Engineer: The target is an ArsR/SmtB family metalloregulator transcription factor from Agrobacterium.

Target sequence: MLKPVDLMAAMANEHRLDILRLLLQQEINVSDLANRIGLSHSALSQHLAKLRAFNLVQTRRDAQTVYYSSRHHAARMLIDCLDAIENEPSHPIERSKLDHEVNEYALL

Starting minibinder: MSEIKRRAVEKAIELVKRKRPDLLELAESKREELYEELEEIGEIDFEFSFGMGALLEKIKEENPNFDQRSKVELMEEFIEEFPDDWDEWEAEQ

In silico complex, binder last:
Amino acid sequence: MLKPVDLMAAMANEHRLDILRLLLQQEINVSDLANRIGLSHSALSQHLAKLRAFNLVQTRRDAQTVYYSSRHHAARMLIDCLDAIENEPSHPIERSKLDHEVNEYALL
Amino acid sequence: MSEIKRRAVEKAIELVKRKRPDLLELAESKREELYEELEEIGEIDFEFSFGMGALLEKIKEENPNFDQRSKVELMEEFIEEFPDDWDEWEAEQ
Repeated sequence: MLKPVDLMAAMANEHRLDILRLLLQQEINVSDLANRIGLSHSALSQHLAKLRAFNLVQTRRDAQTVYYSSRHHAARMLIDCLDAIENEPSHPIERSKLDHEVNEYALL
Repeated sequence: MSEIKRRAVEKAIELVKRKRPDLLELAESKREELYEELEEIGEIDFEFSFGMGALLEKIKEENPNFDQRSKVELMEEFIEEFPDDWDEWEAEQ
């Protein structure tokens, strides 16, 4: 069983937190995950290796595709707590989409 | 098989040889299985640590006394010993 301090050590990196936030919500293949996080495959590989070794994520194969995901209960609870402390990180408000819609309306 | 996939498998086994020689025979027995698994992964979804992760899972399946701490320690050693630059690694082939 992973001790709380080991869980904290595994999660003590902003990229690994972001990876876990995504993977707790959905399965994501490696190439899409790299794009979403903004890391090279090499840098992502190092973070995934650590998370996988701590059993915070798992993989599933579908033909040539490898999907990562997380179902780790304690990691989900800690992420939720951290998000609450930060006053719920905003989903990017799609201001460009909102501004675009307002602008289209104003073209009259 | 791409050279970087072969190197990922061989580096994982070499790490076991250095750090856990008691597991070397088992790790070597999984070499061909690992090659087959990695060969099927598309290049855009391949990441260098996948072979080491798969090897550790196979070791755990056949050695119930292989605990979580041992798995973490070996993976952290693996991470520390390989460069981030895949192009440099590939060029050395």

Analyst: All structures and binding effects here are computed predictions, not laboratory measurements.

Engineer: Binder Glu37 hydrogen-bonds through its backbone to target Arg61. Give me a call on p.Glu37Pro: keep, cut, or indifferent?

Analyst: Cut; predicted binding worsens sharply, with no reliable pose. Proline lacks a backbone NH and probably disrupts the binder's second helix.

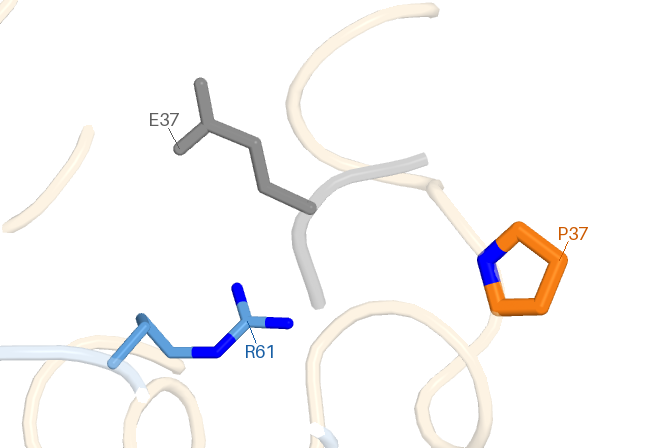
p.Glu37Pro overlaid on the earlier pose by target Arg61, with the old side chain gray, the new orange and target residues blue. In every panel, a dashed line is a polar contact in that particular model; the discussion ignores those that don't recur across predictions.

Engineer: Binder Phe50 rests against target Arg52, Thr59 and Val66. What does p.Phe50Trp do to affinity?

Analyst: Reduces it, in the prediction. Tryptophan keeps Arg52 and Thr59 but loses Val66, and binder Asp45 loses bonds to the target backbone. The larger ring may fit poorly.

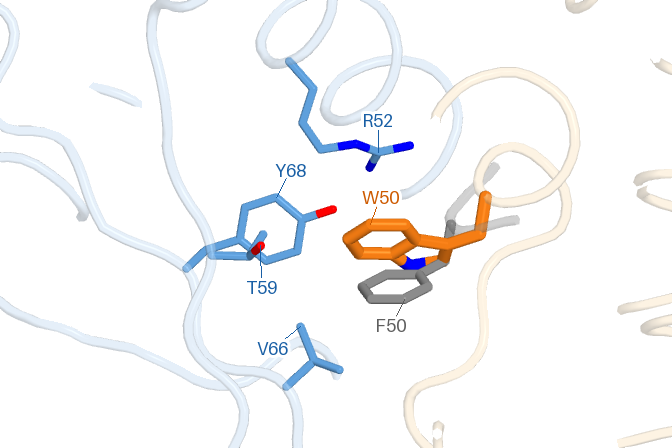
p.Phe50Trp with target Arg52, Thr59, Val66 and Tyr68.

Engineer: Does binding survive p.Phe50Val intact, with a smaller group facing those same residues?

Analyst: No, it is predicted to weaken. Valine only grazes target Arg52, losing Thr59 and Val66. With larger and smaller both worse, phenylalanine seems well sized for this patch.

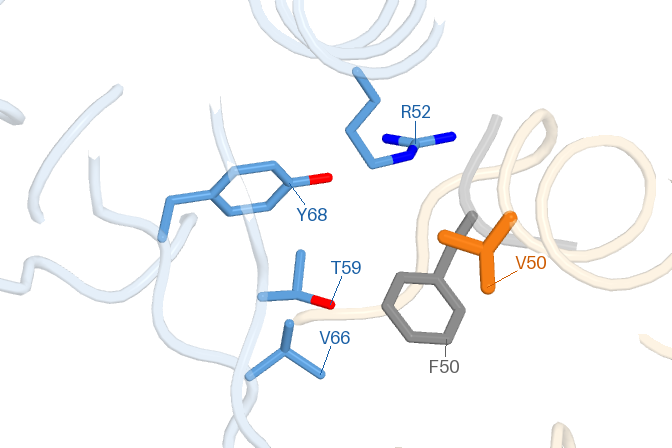
p.Phe50Val with target Arg52, Thr59, Val66 and Tyr68.

Engineer: Binder Gln68 hydrogen-bonds to target Asn55 and the Ala53 backbone, while binder Glu76 brushes target Lys50 and Phe54. Rate p.Gln68Leu with p.Glu76Val.

Analyst: Very harmful, most likely. Leu68 trades those bonds for contact with target Leu2 and Phe54, and Val76 makes no lasting contact. Lost polar pairing may matter, but neither swap can be blamed alone.

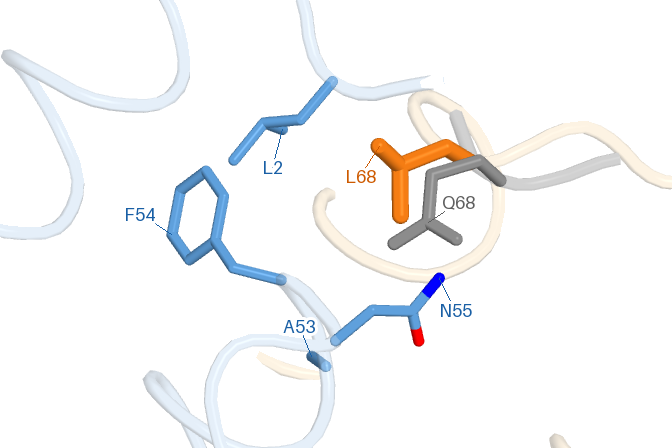
p.Gln68Leu with target Leu2, Ala53, Phe54 and Asn55.

Engineer: Binder Asp45, in a loop, touches target Asn29, Val30 and Thr65, and hydrogen-bonds to Ser31 and the backbones of Val30, Ser31 and Val66. Is p.Asp45Phe a gain-of-affinity swap?

Analyst: No, predicted affinity falls steeply, and the binder's placement is uncertain. A carboxylate can accept hydrogen bonds from backbone NH groups; a bulky phenyl ring cannot replace it, which probably removes an anchor.

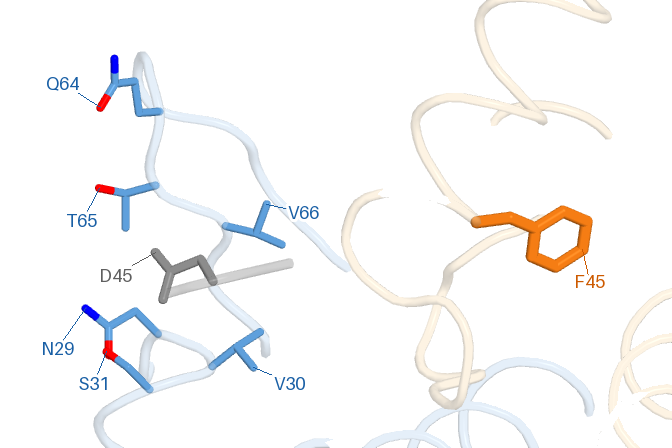
p.Asp45Phe overlaid on the earlier pose by target Asn29, Val30, Ser31, Thr65 and Val66.

Engineer: And p.Asp45Glu, at that same site: keep, cut, or indifferent?

Analyst: Indifferent; predicted binding is about flat, so aspartate stays. Glutamate lets go of target Asn29 and Ser31 but still bonds to the Val30 and Val66 backbones. The carboxylate appears to matter more than its exact reach.

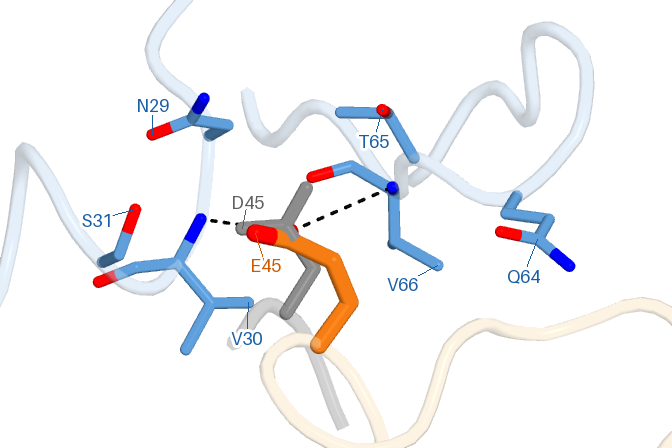
p.Asp45Glu with target Asn29, Val30, Ser31, Thr65 and Val66.

Engineer: Binder Glu47, in the same loop, lies against target Val30 and Ser45 and hydrogen-bonds to Ser45 and Tyr68. What does p.Glu47Leu do to affinity?

Analyst: Lowers it, by the prediction. Leucine finds no stable partner, and binder Asp45 shifts from target Val30 toward His41. Without a polar tip to meet those hydroxyls, the loop probably slips.

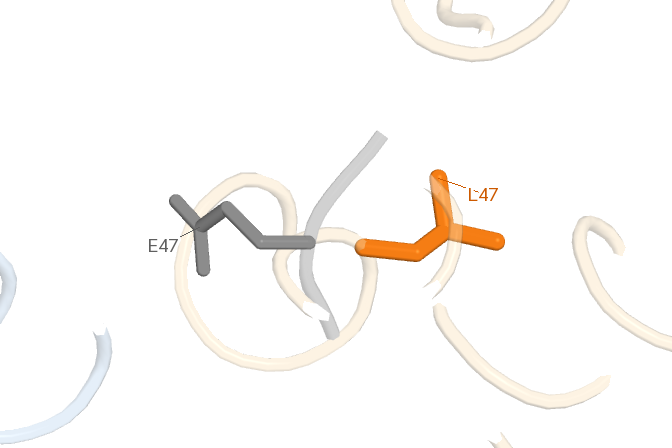
p.Glu47Leu, with the old binder overlaid on the new pose and no target residue near enough to draw.

Engineer: Binder Ala54 just skims target Arg52, and binder Glu37 has its backbone bond to target Arg61. Does binding survive p.Glu37Leu with p.Ala54Gly intact?

Analyst: No, it is predicted to weaken greatly, with no trustworthy pose. Glycine may loosen the third helix, but these light contacts don't explain the loss or separate the swaps.

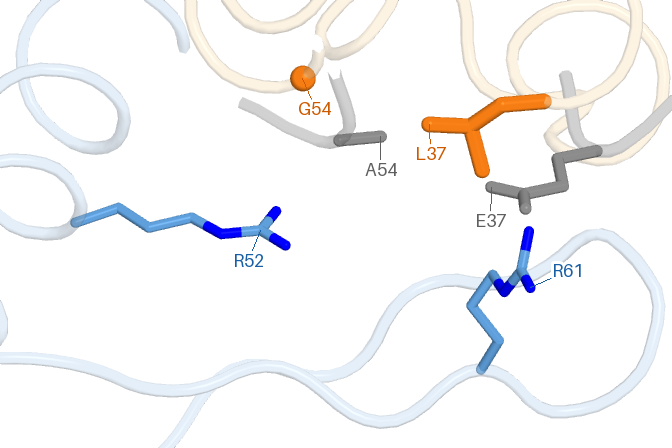
p.Glu37Leu and p.Ala54Gly with target Arg52 and Arg61.

Engineer: Binder Asp84 has no consistent target contact, while binder Glu47 bonds to target Ser45 and Tyr68. Rate p.Glu47Met with p.Asp84Glu.

Analyst: Strongly harmful, most likely. Met47 has no persistent partner, Glu84 only brushes target Ser42, and binder Asp45 again loses backbone bonds. This resembles the leucine design, though the second swap could contribute.

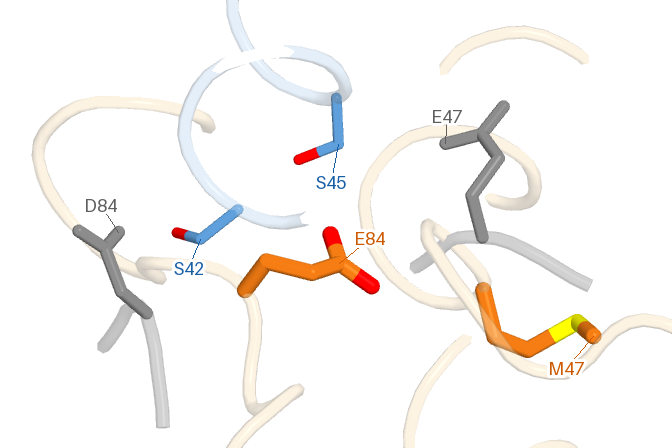
p.Glu47Met and p.Asp84Glu by target Ser42 and Ser45, with the old binder overlaid on the new pose.

Engineer: Binder Ile79, on the fourth helix, nestles against target Gln46, Ala49 and Lys50. Is p.Ile79Val a gain-of-affinity swap?

Analyst: No, computed affinity drops sharply. Valine reaches only Gln46. It is just one carbon smaller, but that reach seems necessary to cover this face of the target helix.

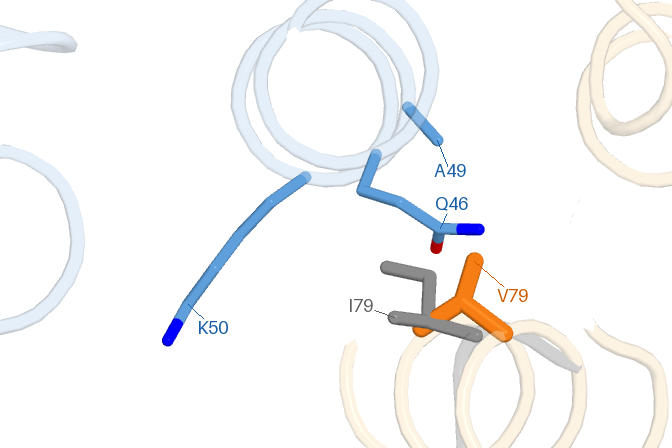
p.Ile79Val with target Gln46, Ala49 and Lys50.

Engineer: Binder Ser49 hydrogen-bonds with target Ser45 and touches target Ala49. Your call on p.Ser49Asp?

Analyst: Cut; modelled binding is far worse. Aspartate gains a salt bridge to target Arg52 and a bond to Tyr68, but binder Asp45 loses its hold on the Val30 and Ser31 backbones. The new pairing may pull the loop out of place.

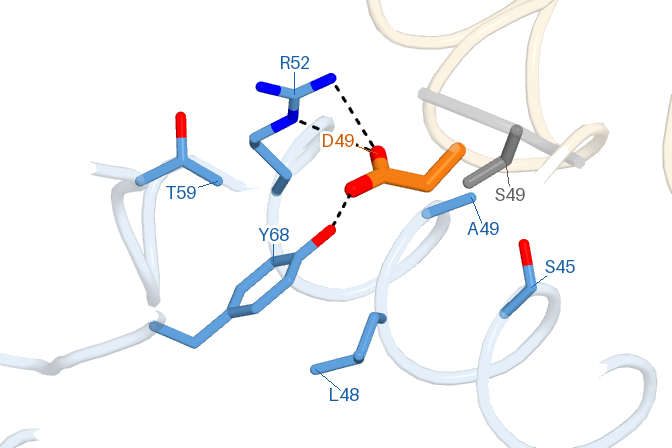
p.Ser49Asp with target Ser45, Ala49, Arg52 and Tyr68.

Engineer: Binder Glu40 forms a salt bridge with target Arg61, and binder Phe48 bonds through its backbone to target Ser45. What do p.Glu40Ile and p.Phe48Val together do to affinity?

Analyst: They are predicted to reduce it. Ile40 touches Arg61 without pairing its charge, and Val48 loses regular target contact. Either could be responsible.

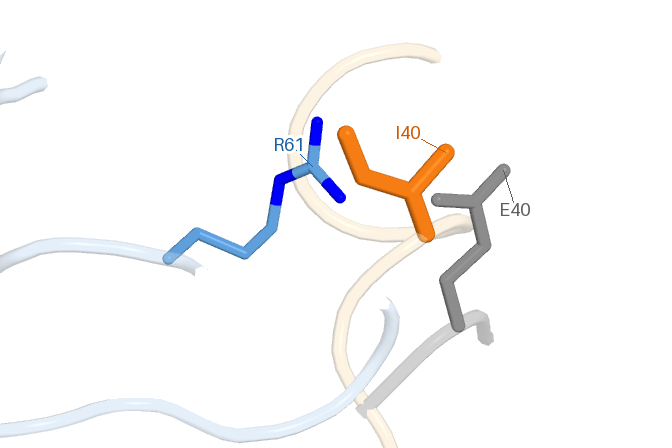
p.Glu40Ile with target Arg61.

Engineer: Binder Gly42 shares a backbone-to-backbone hydrogen bond with target Gln64. Does binding survive p.Gly42Ala intact?

Analyst: No, it weakens in the prediction. Alanine keeps the bond and adds contact with Gln64, yet binder Asp45 loses backbone bonds. The loop may need a shape that glycine adopts more easily.

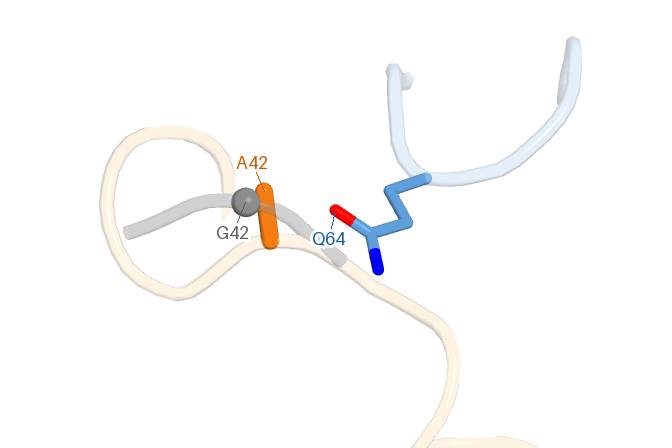
p.Gly42Ala with target Gln64.

Engineer: Rate p.Glu47Asp, which shortens the binder side chain touching target Val30, Ser45 and Tyr68.

Analyst: Very harmful, most likely. Aspartate keeps Ser45 and forms a salt bridge with target Arg52, but loses Val30 and Tyr68, while binder Asp45 sheds hydrogen bonds. Charge alone seems insufficient without glutamate's length.

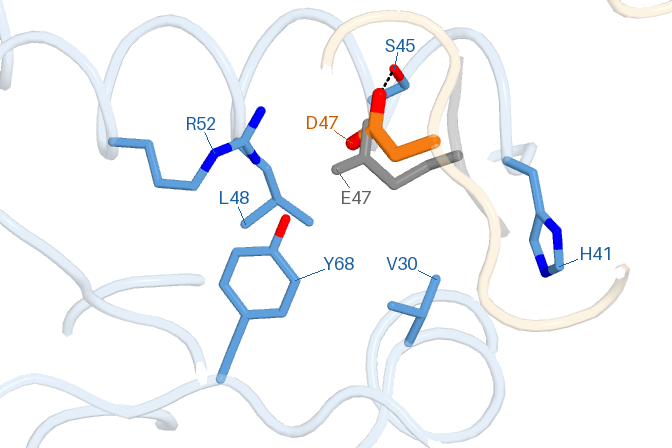
p.Glu47Asp with target Val30, Ser45, Arg52 and Tyr68.

Engineer: Binder Glu57 forms a salt bridge with target Arg52. Binder Lys71 lies against target Ala53 and hydrogen-bonds to Asn55. Is p.Glu57Asp with p.Lys71Phe a gain in affinity?

Analyst: Yes, predicted affinity improves, and both swaps enter the working design. Asp57 keeps the salt bridge, and Phe71 stays on Ala53 without the Asn55 bond. A ring may cover that small nonpolar residue better, but neither swap can take the credit alone.

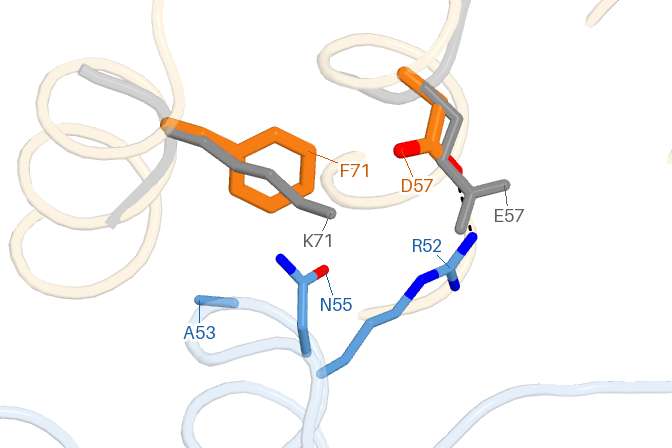
p.Glu57Asp and p.Lys71Phe with target Arg52, Ala53 and Asn55.

Engineer: In that working design, binder Ile44 leans on target Ser31. Keep, cut, or indifferent on p.Ile44Gly?

Analyst: Keep; predicted binding improves, so it joins the working design. Glycine replaces the side-chain contact with a hydrogen bond from its backbone to Ser31. Less bulk and more flexibility probably let the loop settle against this polar residue.

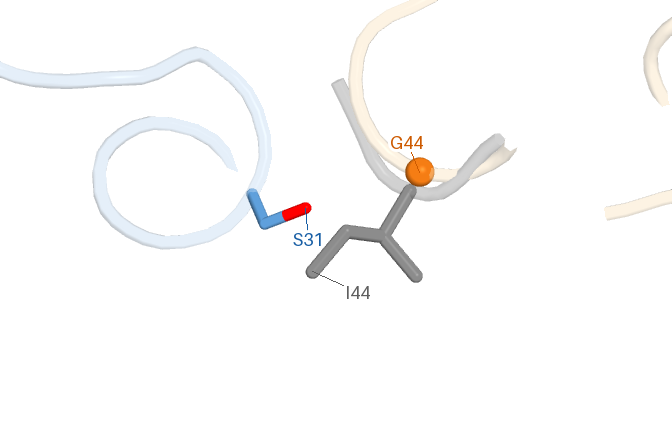
p.Ile44Gly with target Ser31.

Engineer: Binder Glu47 now contacts target Val30, Ser45 and Tyr68, still bonding to both hydroxyls. What does p.Glu47Asn do to affinity?

Analyst: Reduces it greatly, as modelled. Asparagine merely touches Ser45, and binder Trp86 and Trp89 lose target contacts too. Shorter and uncharged, it apparently cannot bridge the hydroxyls.

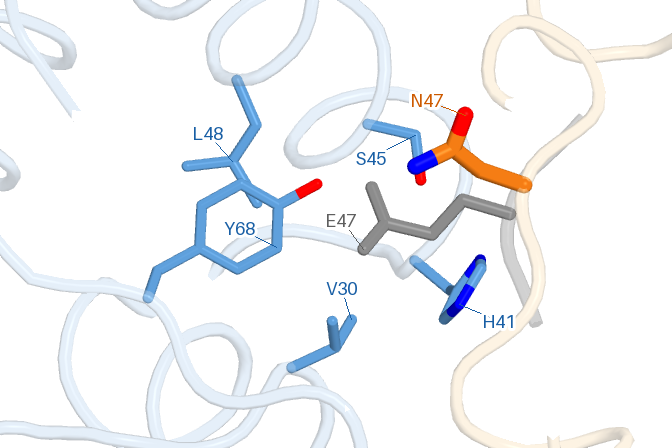
p.Glu47Asn with target Val30, Ser45 and Tyr68.

Engineer: Binder Gln93 rests on target His41, and binder Glu47 spans target Ser45 and Tyr68. Does binding survive p.Glu47Arg with p.Gln93Arg intact?

Analyst: No, predicted binding is far weaker, with no dependable pose. A long, positive side chain at 47 plausibly mismatches a site that suits glutamate, though Arg93 may share the blame.

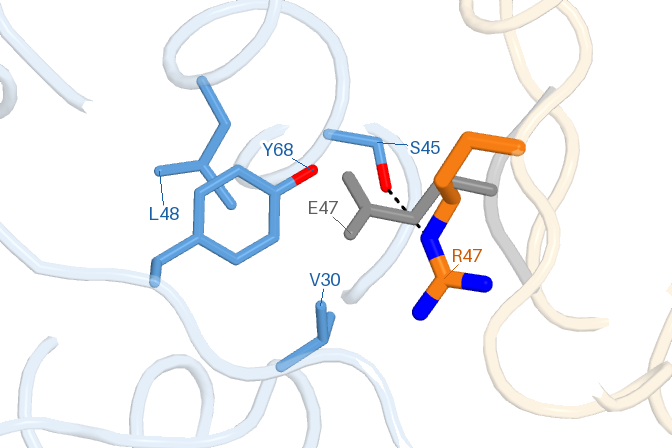
p.Glu47Arg with target Val30, Ser45, Leu48 and Tyr68.

Engineer: Binder Asp45 now touches target Val30, Thr65 and Val66, bonding to the Val66 backbone. Binder Gly53 grazes target Arg52. Rate p.Asp45Phe with p.Gly53Phe.

Analyst: Severely harmful, most likely; no convincing pose emerges. Phe45 alone did the same in the starting design, so it may be sufficient here, leaving the effect of Phe53 unknown.

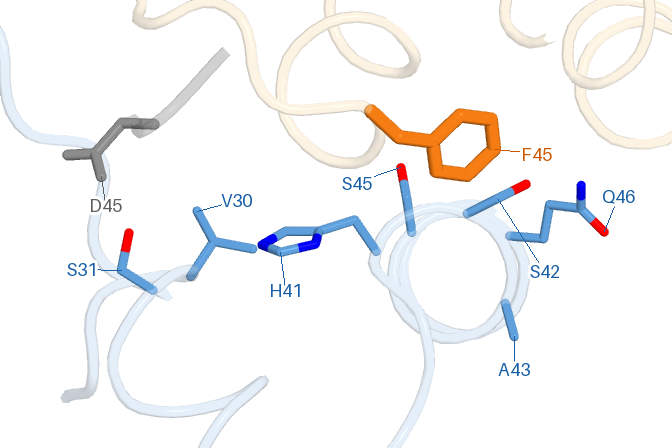
p.Asp45Phe overlaid on the earlier pose by target Val30, Ser31, His41 and Ser45.

Engineer: Which design comes out best?

Analyst: The one carrying p.Ile44Gly, p.Glu57Asp and p.Lys71Phe. It is predicted to bind better than the start, with a confidently modelled interface.

Its sequence: MSEIKRRAVEKAIELVKRKRPDLLELAESKREELYEELEEIGEGDFEFSFGMGALLDKIKEENPNFDQRSFVELMEEFIEEFPDDWDEWEAEQ

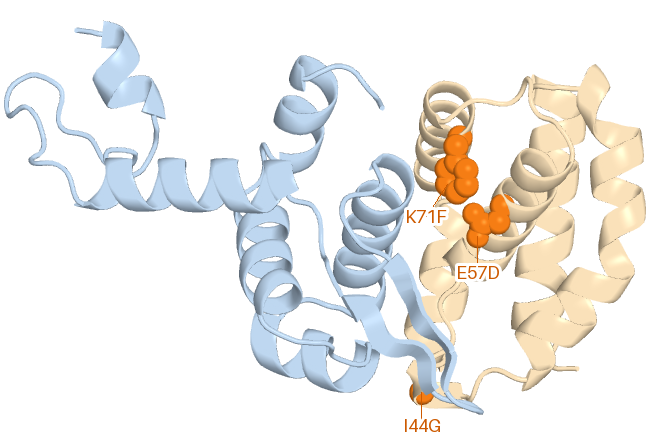
The final complex, with the target pale blue, the binder pale orange and changed side chains as orange spheres.

Engineer: So what does this target want from a binder?

Analyst: The predictions favor a closely fitted loop. Binder position 45 wants a carboxylate, aspartate or glutamate, facing the target backbone at Val66. Position 47 wants glutamate specifically, reaching target Ser45 and Tyr68. Glycine is favored at 42 and 44, where the binder backbone bonds to target Gln64 and Ser31.

Beyond the loop, they favor binder Phe50 against target Val66, and Ile79 against target Gln46 and Ala49. The best design also sets Phe71 on target Ala53, bonds Gln68 to that residue's backbone, and pairs acids at 40 and 57 with target Arg61 and Arg52, though these positions change only alongside others.

They disfavor proline at binder position 37, a ring at 45, shorter or nonpolar residues at 47, resizing Phe50 and trimming Ile79. Avoid chasing target Arg52 with aspartate at 47 or 49: each gains a salt bridge, yet disturbs the loop and lowers predicted binding.